# Designing a nanobody against a DUF6268 beta-barrel

The target is a DUF6268 family outer membrane beta-barrel protein from Xanthocytophaga agilis.

Target sequence: MRFATGFRFRRILSERTSIGFGAGYARQFFGNVIMPFLEVNWKINDQWTLSGLFPIKPKLEYQLNKRVSLGAQILVDNSSSRLSRKYNESQIVQFKQWNAQLYTEYTIYKNIYFSIVAGYVFRRKIQLYDQNMRVPWTIFTFPIGGEKTAIRTLTGNGYILQAGLSIKLKND

Starting nanobody: QVQLVESGGGLVRTGGSLRLSCAASGSDFMFSAFKWYRQAPGLQREWIATIIFFDLTEYASSVEGRFTGSRENEETVYLYLNNLEPEDTAVYYCEVFVSLEDRSYWGQGTQVTVSS

Folding the sequences together gives this model.
């Protein structure tokens, strides 16, 4: 069973600026995670916007014209999956990585967008754990308390190139 | 009214890649969990990924290492499908659980077809 909860307080300073703070809690395969964050939405001028959840997902956007925007962002990723080698044995793979991305979005028609994303992944660690280990607490990317001993650790960097169509929905 | 729309499916050759999108509206989704499922013809629906607010993700063993979920913002999640195989052919669905309503919402699905 997986769940998430948290809180967020946001203060709107102007039509162009809001700031907030909060923390999220989630239970994942590898353990409990607390994610503190600062929320920023700052339209610096008609073209530049700085936004996102710092430090996890900061984003800088440039509106080139009415149809095209460009952006750069950093994504901190902490993912896990359960290996199914045998149904009576359970092992967990944890991926920790940083992803630096450049992207462009093109508005095709009203709320339909085409996007291209190029990214460089700083693959810090891919770690294999036995599920029988103690469940640690993690704040942001830092484990706290009892640590799990990884059976195997792999590291590596990589790149991503992706393209796609998106629809943005509006609803009051 | 909560509404979910999946998009980005299509026909692709073995080894190809696609990005699926799930766009949600009608609630505050900041702390909601978004899930991806797929259903091939004649088979039961299979959970494949869960994406939680800050790019915290979990994956089913069947897609480990090939699929990546991410969250663009409170209302948009992606599923990157890489190294696709014919066995990945299915309709892909997005689900969100809205805790204030204690209920889940589903999109209509997007078809992914992988040719040999």
């Amino acid at each position: 069973m997986r769940f998430a909860t948290g809180f967020r307080f946001r203060r709107i300073l102007s039509e162009r600026t809001s700031i907030g703070f909060g923390a999220g809690y989630a239970r994942q395969f590898f353990g409990n995670v607390i994610m503190p964050f600062l929320e920023v939405n700052w339209k610096i001028n008609d073209q530049w916007t700085l936004s996102g959840l710092f430090p996890i997902k900061p984003k800088l956007e440039y509106q080139l014209n009415k149809r095209v925007s460009l952006g750069a962002q950093i994504l901190v990723d902490n993912s896990s999956s359960r290996l199914s080698r045998k149904y009576n044995e359970s092992q967990i793979v944890q991926f920790k990585q940083w992803n630096a991305q450049l992207y462009t979005e093109y508005t095709i028609y009203k709320n339909i967008y085409f996007s291209i994303v190029a990214g460089y992944v700083f693959r810090r660690k891919i770690q294999l754990y036995d599920q029988n280990m103690r469940v640690p607490w993690t704040i942001f990317t830092f484990p706290i308390g009892g640590e799990k001993t990884a059976i195997r650790t792999l590291t590596g960097n990589g790149y991503i190139l992706q393209a796609g169509l998106s629809i943005k929905l509006k609803n009051d | 009214q909560v509404q979910l729309v999946e998009s980005g499916g299509g026909l692709v050759r073995t080894g190809g890649s696609l990005r699926l999108s799930c766009a949600a509206s009608g609630s505050d989704f900041m702390f909601s969990a978004f899930k991806w499922y797929r259903q091939a013809p004649g088979l039961q629906r299979e959970w494949i990924a869960t994406i939680i607010f800050f790019d915290l993700t979990e994956y089913a063993s069947s897609v480990e290492g090939r699929f990546t979920g991410s969250r663009e913002n409170e209302e948009t999640v992606y599923l990157y499908l890489n190294n696709l195989e014919p066995e990945d052919t299915a309709v892909y669905y997005c689900e969100v659980f809205v805790s204030l309503e204690d209920r889940s919402y589903w999109g209509q699905g997007t078809q992914v077809t992988v040719s040999s």

Every structure and binding effect here is a computer prediction, not a measurement.

1. The first candidate mutates the nanobody's Gly26 to Asn, Phe31 to Ser, Asp55 to Asn and Thr57 to Lys. Gly26 and Asp55 only graze the target, while Phe31 lies along target Thr5 through Arg8 and Thr57's backbone hydrogen-bonds to target Gln28 and Ser80. With these mutations, the nanobody is predicted to bind less strongly, so the starting design remains the incumbent, the best so far. No reliable pose emerges, though losing the ring at 31 is a plausible cost.

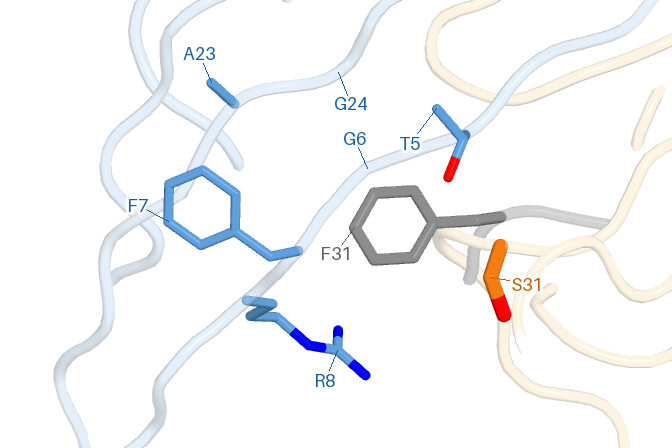
Phe31 to Ser near target Thr5 through Arg8, with the old side chain gray, the new one orange and target residues blue. These views use one predicted model apiece and draw its polar contacts as dashes; the discussion ignores those that don't recur across predictions.

2. Next come Ala33 to Ile in the CDR1 loop and Ile52 to Phe in CDR2. Ala33 has no lasting contact, and Ile52 rests on target Ala26. Should the pair be adopted, the target is expected to be held more tightly, making this the incumbent. In a shifted pose, Ile33 reaches target Phe3 and Ala4, and Phe52 spans target Arg2, Ala26 and Gln28. The added packing probably outweighs the hydrogen bonds that binder Arg19 loses.

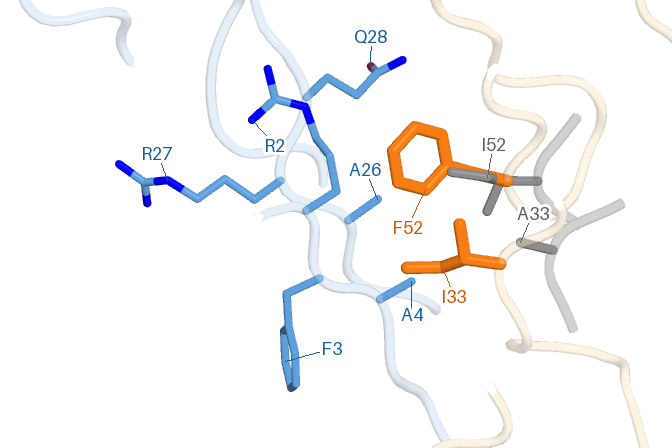
Ile52 to Phe and Ala33 to Ile near target Arg2 through Ala4 and Ala26 through Gln28.

3. This candidate mutates Phe31 to Asp and Phe52 back to Ile. Phe31 now covers target Thr5, Gly6, Phe7, Ala23, Gly24 and Phe37, while Phe52 lies over target Ala26 and its neighbors. Per the model, the pair probably lowers affinity sharply, and it is dropped. The pose is uncertain, but a charge likely suits Phe31's largely nonpolar patch poorly.

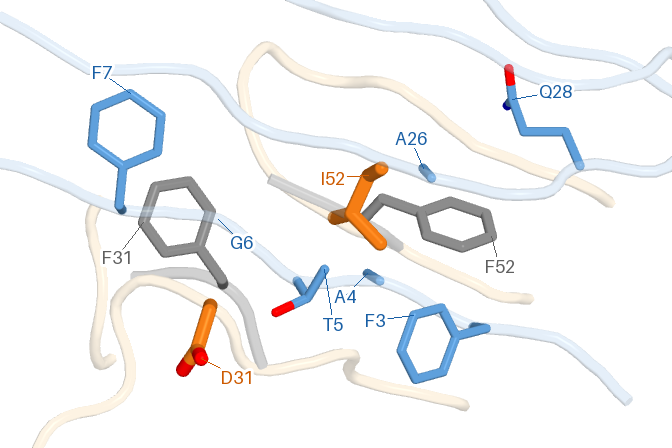
Phe31 to Asp and Phe52 to Ile, overlaid on the earlier pose near target Phe3 through Phe7, Ala26 and Gln28.

4. Asp28 to Gln alters a residue salt-bridged to target Arg8, and Leu56 to Lys alters one resting on target Asn78. Introduced into the incumbent, they produce a large predicted loss in binding and are discarded. There is no dependable structure to inspect, though neutral glutamine cannot keep the salt bridge, which may contribute.

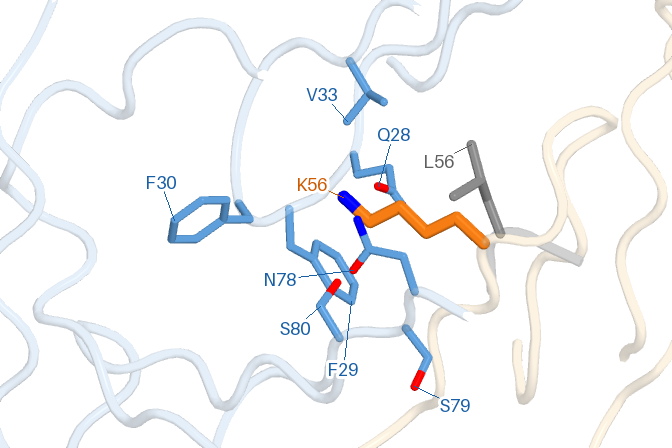
Leu56 to Lys, overlaid on the earlier pose near target Gln28, Val33 and Asn78.

5. Met30 to Glu comes with Phe31 to Ser. Met30 leans on target Arg8 and Phe37, beside Phe31's patch. Computed against the incumbent, the outcome is negative for binding, so neither stays. The pose moves: Glu30 forms a salt bridge with target Arg10, but Ser31 merely brushes target Arg8, and binder Ile33 and Trp47 lose packing. The new charge pair apparently cannot repay the lost nonpolar contact.

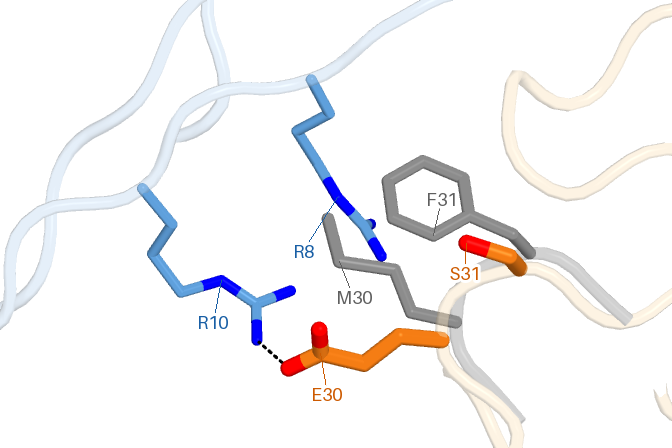
Phe31 to Ser and Met30 to Glu near target Arg8 and Arg10, with the old binder overlaid on the new pose.

6. Phe31 to Tyr changes the ring over target Gly6 and Gly24. Glu58 to Tyr replaces a residue that salt-bridges to target Arg2 and hydrogen-bonds to target Phe29's backbone. The likely effect, as modelled, is weaker binding, and the incumbent stands. Without a trustworthy pose blame is hard to assign, but the missing charge at 58 is a suspect.

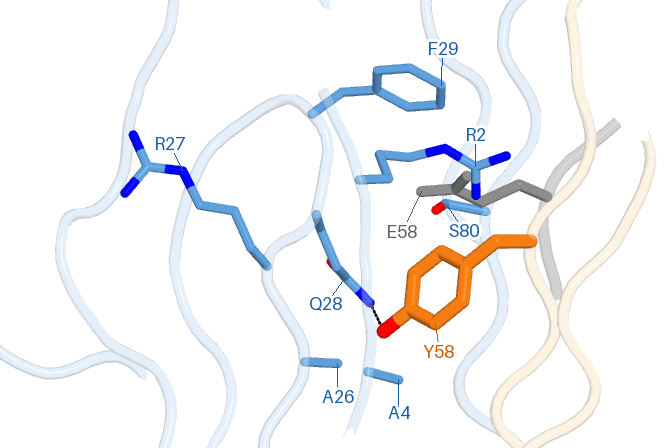
Glu58 to Tyr near target Arg2, Gln28 and Phe29.

7. Phe31 to Leu is paired with Phe53 to Tyr. Phe31 occupies its usual patch, and Phe53 contacts target Ala4, Gly24 through Ala26, and Met35. Mutated this way, the nanobody is predicted to bind less strongly, and the candidate is set aside. Its placement is unresolved; leucine may cover less surface, or the hydroxyl at 53 may fit badly.

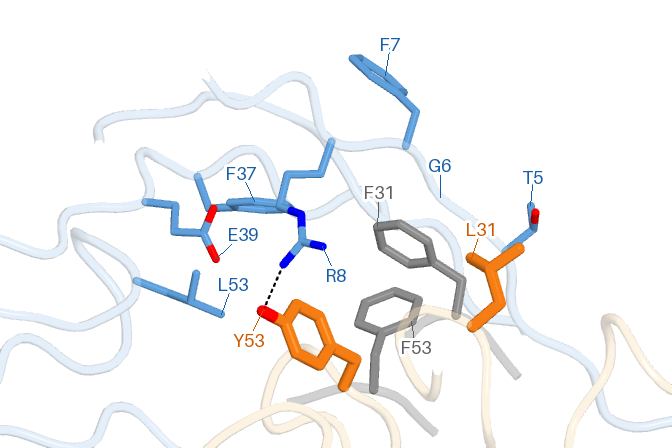
Phe31 to Leu and Phe53 to Tyr near target Thr5 through Arg8, Phe37 and Leu53.

8. Phe31 to His and Leu56 to Thr change the residues over target Gly6 and Asn78, respectively. Should both be adopted, the model has the target held far more weakly, so they go no further. No convincing pose appears. Both replacements are smaller and more polar, which could weaken packing.

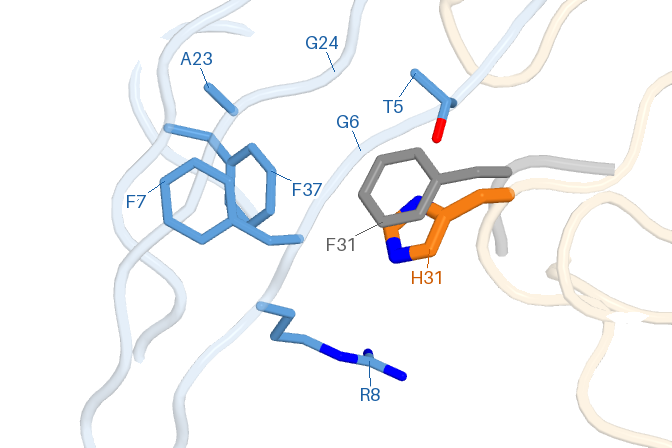
Phe31 to His, overlaid on the earlier pose near target Thr5 through Arg8, Gly24 and Phe37.

9. Ile33 to Leu reshapes the side chain on target Phe3 and Ala4, while Phe52 to Gly removes the one on target Arg2, Ala26 and Gln28. Per the model, affinity probably stays about the same, and the incumbent remains. Binder Glu58 loses its salt bridge, but it joins binder Leu33 and Thr50 in touching target Met1. Those contacts may compensate for the missing ring.

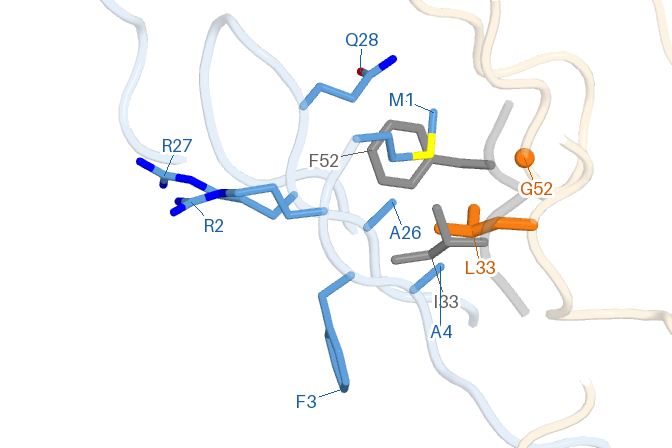
Ile33 to Leu and Phe52 to Gly near target Met1 through Ala4 and Ala26 through Gln28.

10. Met30 to Pro and Phe53 to Leu affect the packing on target Arg8 and Phe37 and around target Gly24, respectively. Placed in the incumbent, they produce a steep computed loss in binding and are rejected. With no settled pose, one guess is that proline's rigid backbone distorts CDR1.

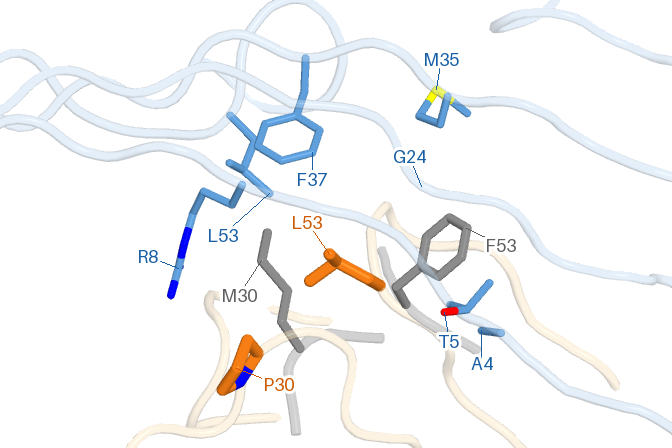
Phe53 to Leu and Met30 to Pro near target Arg8, Gly24, Met35 and Phe37.

11. Asp55 to Gly accompanies Ser99 to Asn in CDR3. Asp55 currently salt-bridges to target Lys57, and Ser99 skims target Ala4. The computed comparison is positive for binding, and both mutations join the incumbent. Gly55 makes a backbone-to-backbone hydrogen bond with target Asn78, and Asn99 bonds to target Ala4's backbone. Glycine's flexibility may help CDR2 meet the target strand, though either mutation could be responsible.

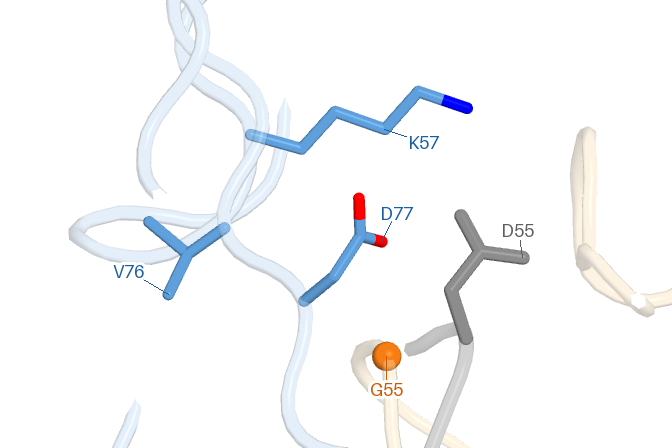
Asp55 to Gly near target Lys57, Val76 and Asp77.

12. This candidate combines Phe52 to Pro, Phe54 to Asp, Tyr59 to Val and Asn99 to Arg. Phe54 nestles among target Met35, Phe37, Leu53 and Ile56. Phe52 and Asn99 both touch target Ala4, and Tyr59 meets target Ser79 and Ser80. The expected effect is much weaker binding, so none is kept. No clear pose separates the causes, but aspartate in Phe54's greasy site looks costly.

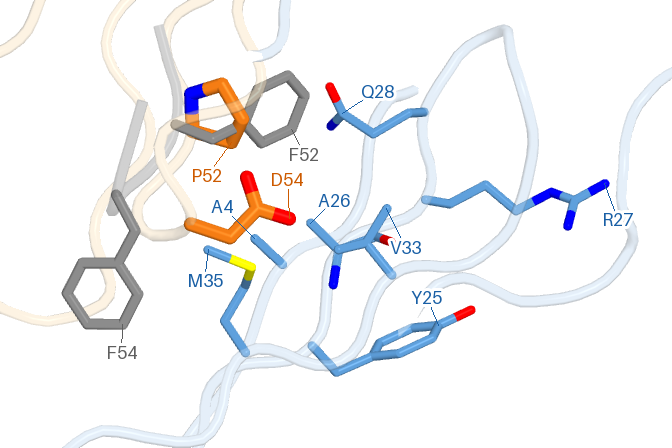
Phe54 to Asp and Phe52 to Pro, overlaid on the earlier pose near target Ala4, Ala26, Gln28 and Met35.

13. Phe52 to Trp and Phe54 to Gln revisit the rings on target Ala26 and around target Leu53. If so mutated, the nanobody is predicted to bind far less strongly, and the incumbent holds. Trp52 keeps the same partners, but Gln54 leaves the hydrophobic cluster for target Lys57, and binder Phe53 loses some packing. That points to position 54, without isolating it.

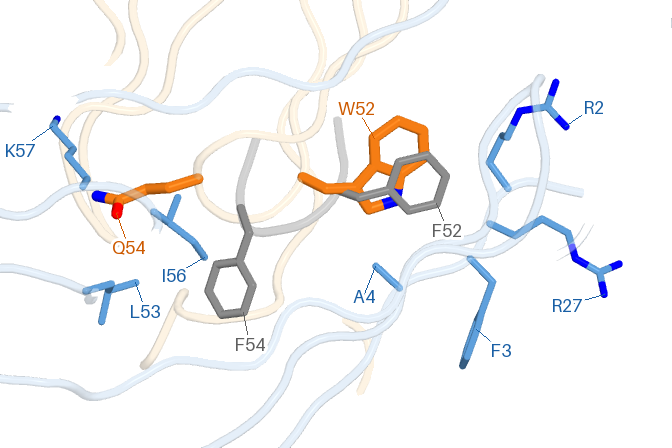
Phe52 to Trp and Phe54 to Gln near target Arg2, Ala4, Leu53, Ile56 and Lys57.

14. Phe31 to Tyr returns, alongside Phe29 to Leu, Phe97 to Thr and Glu101 to Asp. Of these binder residues only Phe31, over target Gly6 and Gly24, makes steady contact. With the set adopted, the target should be held more tightly according to the model, and the candidate becomes the incumbent. Tyr31 retains much of the packing and hydrogen-bonds to the backbones of target Phe7 and Ala23. Its hydroxyl is a plausible cause, though the other mutations, still without steady contacts, could act indirectly.

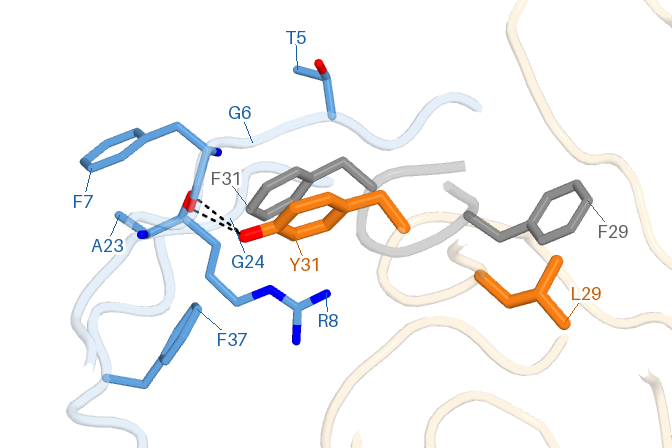
Phe31 to Tyr and Phe29 to Leu, shown with target Thr5 through Arg8, Ala23 and Gly24.

15. Phe53 to Tyr is now tried with Tyr59 to Val. Phe53 lies around target Gly24, and Tyr59 runs along target Ser79 through Ser81. Per the model, the pair probably cuts affinity greatly, and it is dropped. Tyr53 moves to target Leu53 and Lys57, while Val59 keeps its backbone bonds but loses packing on target Ser79. Binder Tyr31 and Glu72 also lose contacts, so the disruption may spread.

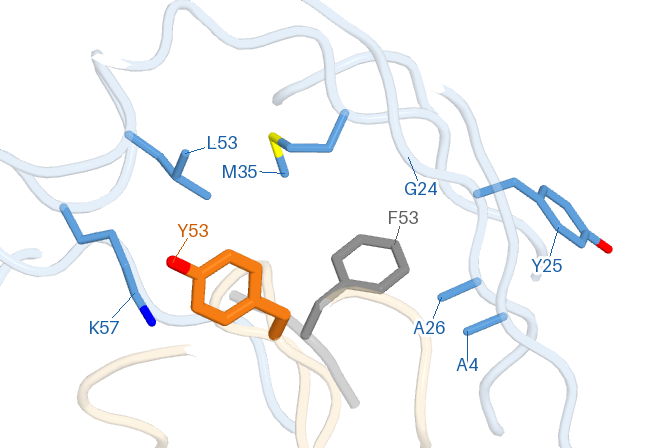
Phe53 to Tyr near target Gly24 through Ala26, Leu53 and Lys57.

16. The mutations here are Phe54 to Tyr, Gly55 to Pro, Glu58 to Tyr and Leu100 to Asn. The old residues' target partners include Ile56, Asn78, Arg2 and Phe3, respectively. Introduced into the incumbent, they produce a large predicted loss in binding and are discarded. The pose shifts and each of those contacts disappears. Pro55 finds target Phe37 and Leu53, apparently too little to replace a backbone bond, a salt bridge and packing.

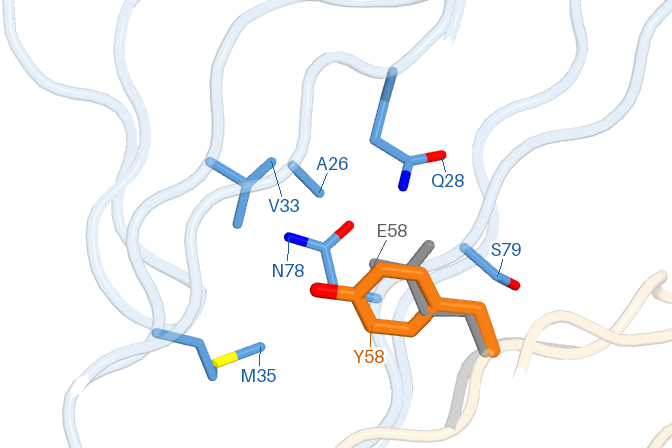
Glu58 to Tyr near target Gln28, Val33 and Asn78, with the old binder overlaid on the new pose.

17. Phe53 to Ile replaces the ring around target Gly24, and Leu100 to Tyr replaces a side chain on target Phe3. Computed against the incumbent, the outcome is positive for binding, and both are kept. Ile53 touches target Leu53, while Tyr100 has no stable partner. The contacts at these positions do not explain the gain.

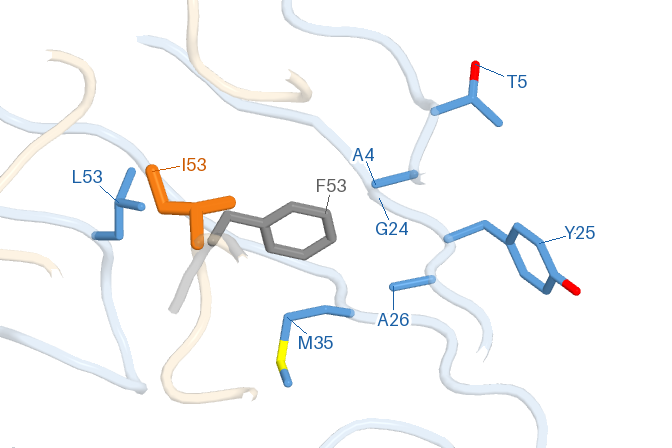
Phe53 to Ile near target Gly24 through Ala26, Met35 and Leu53.

Candidate 17 is the best overall, predicted to bind far better than the start, with moderate confidence in its interface. It carries Phe29 to Leu, Phe31 to Tyr, Ala33 to Ile, Ile52 to Phe, Phe53 to Ile, Asp55 to Gly, Phe97 to Thr, Ser99 to Asn, Leu100 to Tyr and Glu101 to Asp.

Final nanobody: QVQLVESGGGLVRTGGSLRLSCAASGSDLMYSIFKWYRQAPGLQREWIATIFIFGLTEYASSVEGRFTGSRENEETVYLYLNNLEPEDTAVYYCEVTVNYDDRSYWGQGTQVTVSS

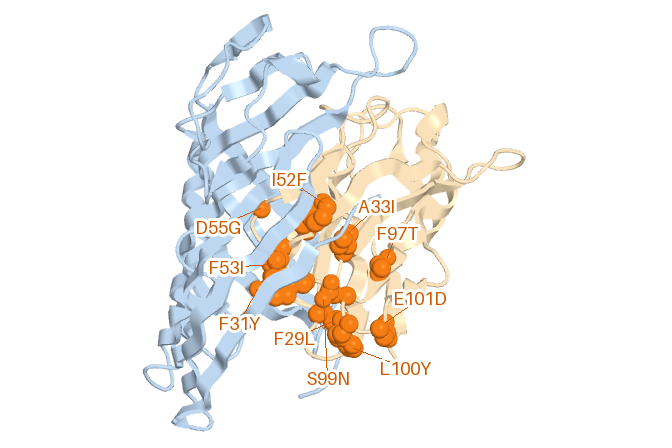
The final complex, with the target pale blue, the binder pale orange and side chains that differ from the start as orange spheres.

For this target, the predictions favor nonpolar side chains from CDR1 and CDR2 laid across the barrel's strands. Mutations always came in groups, so each preference is an inference. Binder position 31 suits Phe or Tyr, whose rings cover the flat surface at target Gly6 and Gly24, with Tyr adding hydrogen bonds. Binder Phe54 suits the cluster of target Met35, Phe37, Leu53 and Ile56. Binder Met30, Ile33, Phe52 and Leu56 extend the packing, although neither 52 nor 53 strictly needs a ring.

The predictions also favor acidic binder residues facing the target's positive charges: Asp28 and Glu74 at target Arg8, Glu58 at target Arg2, and Glu72 at target Lys57 and Lys59. Binder Gly55, Thr57 and Tyr59 pair their backbones with the target strand at Asn78 and Ser80. The choices to avoid, seen only in losing candidates, include Ser, Asp, His or Leu at 31, polar replacements at 54 or 56, Tyr at 53 or 58, Val at 59, and Pro at 30, 52 or 55.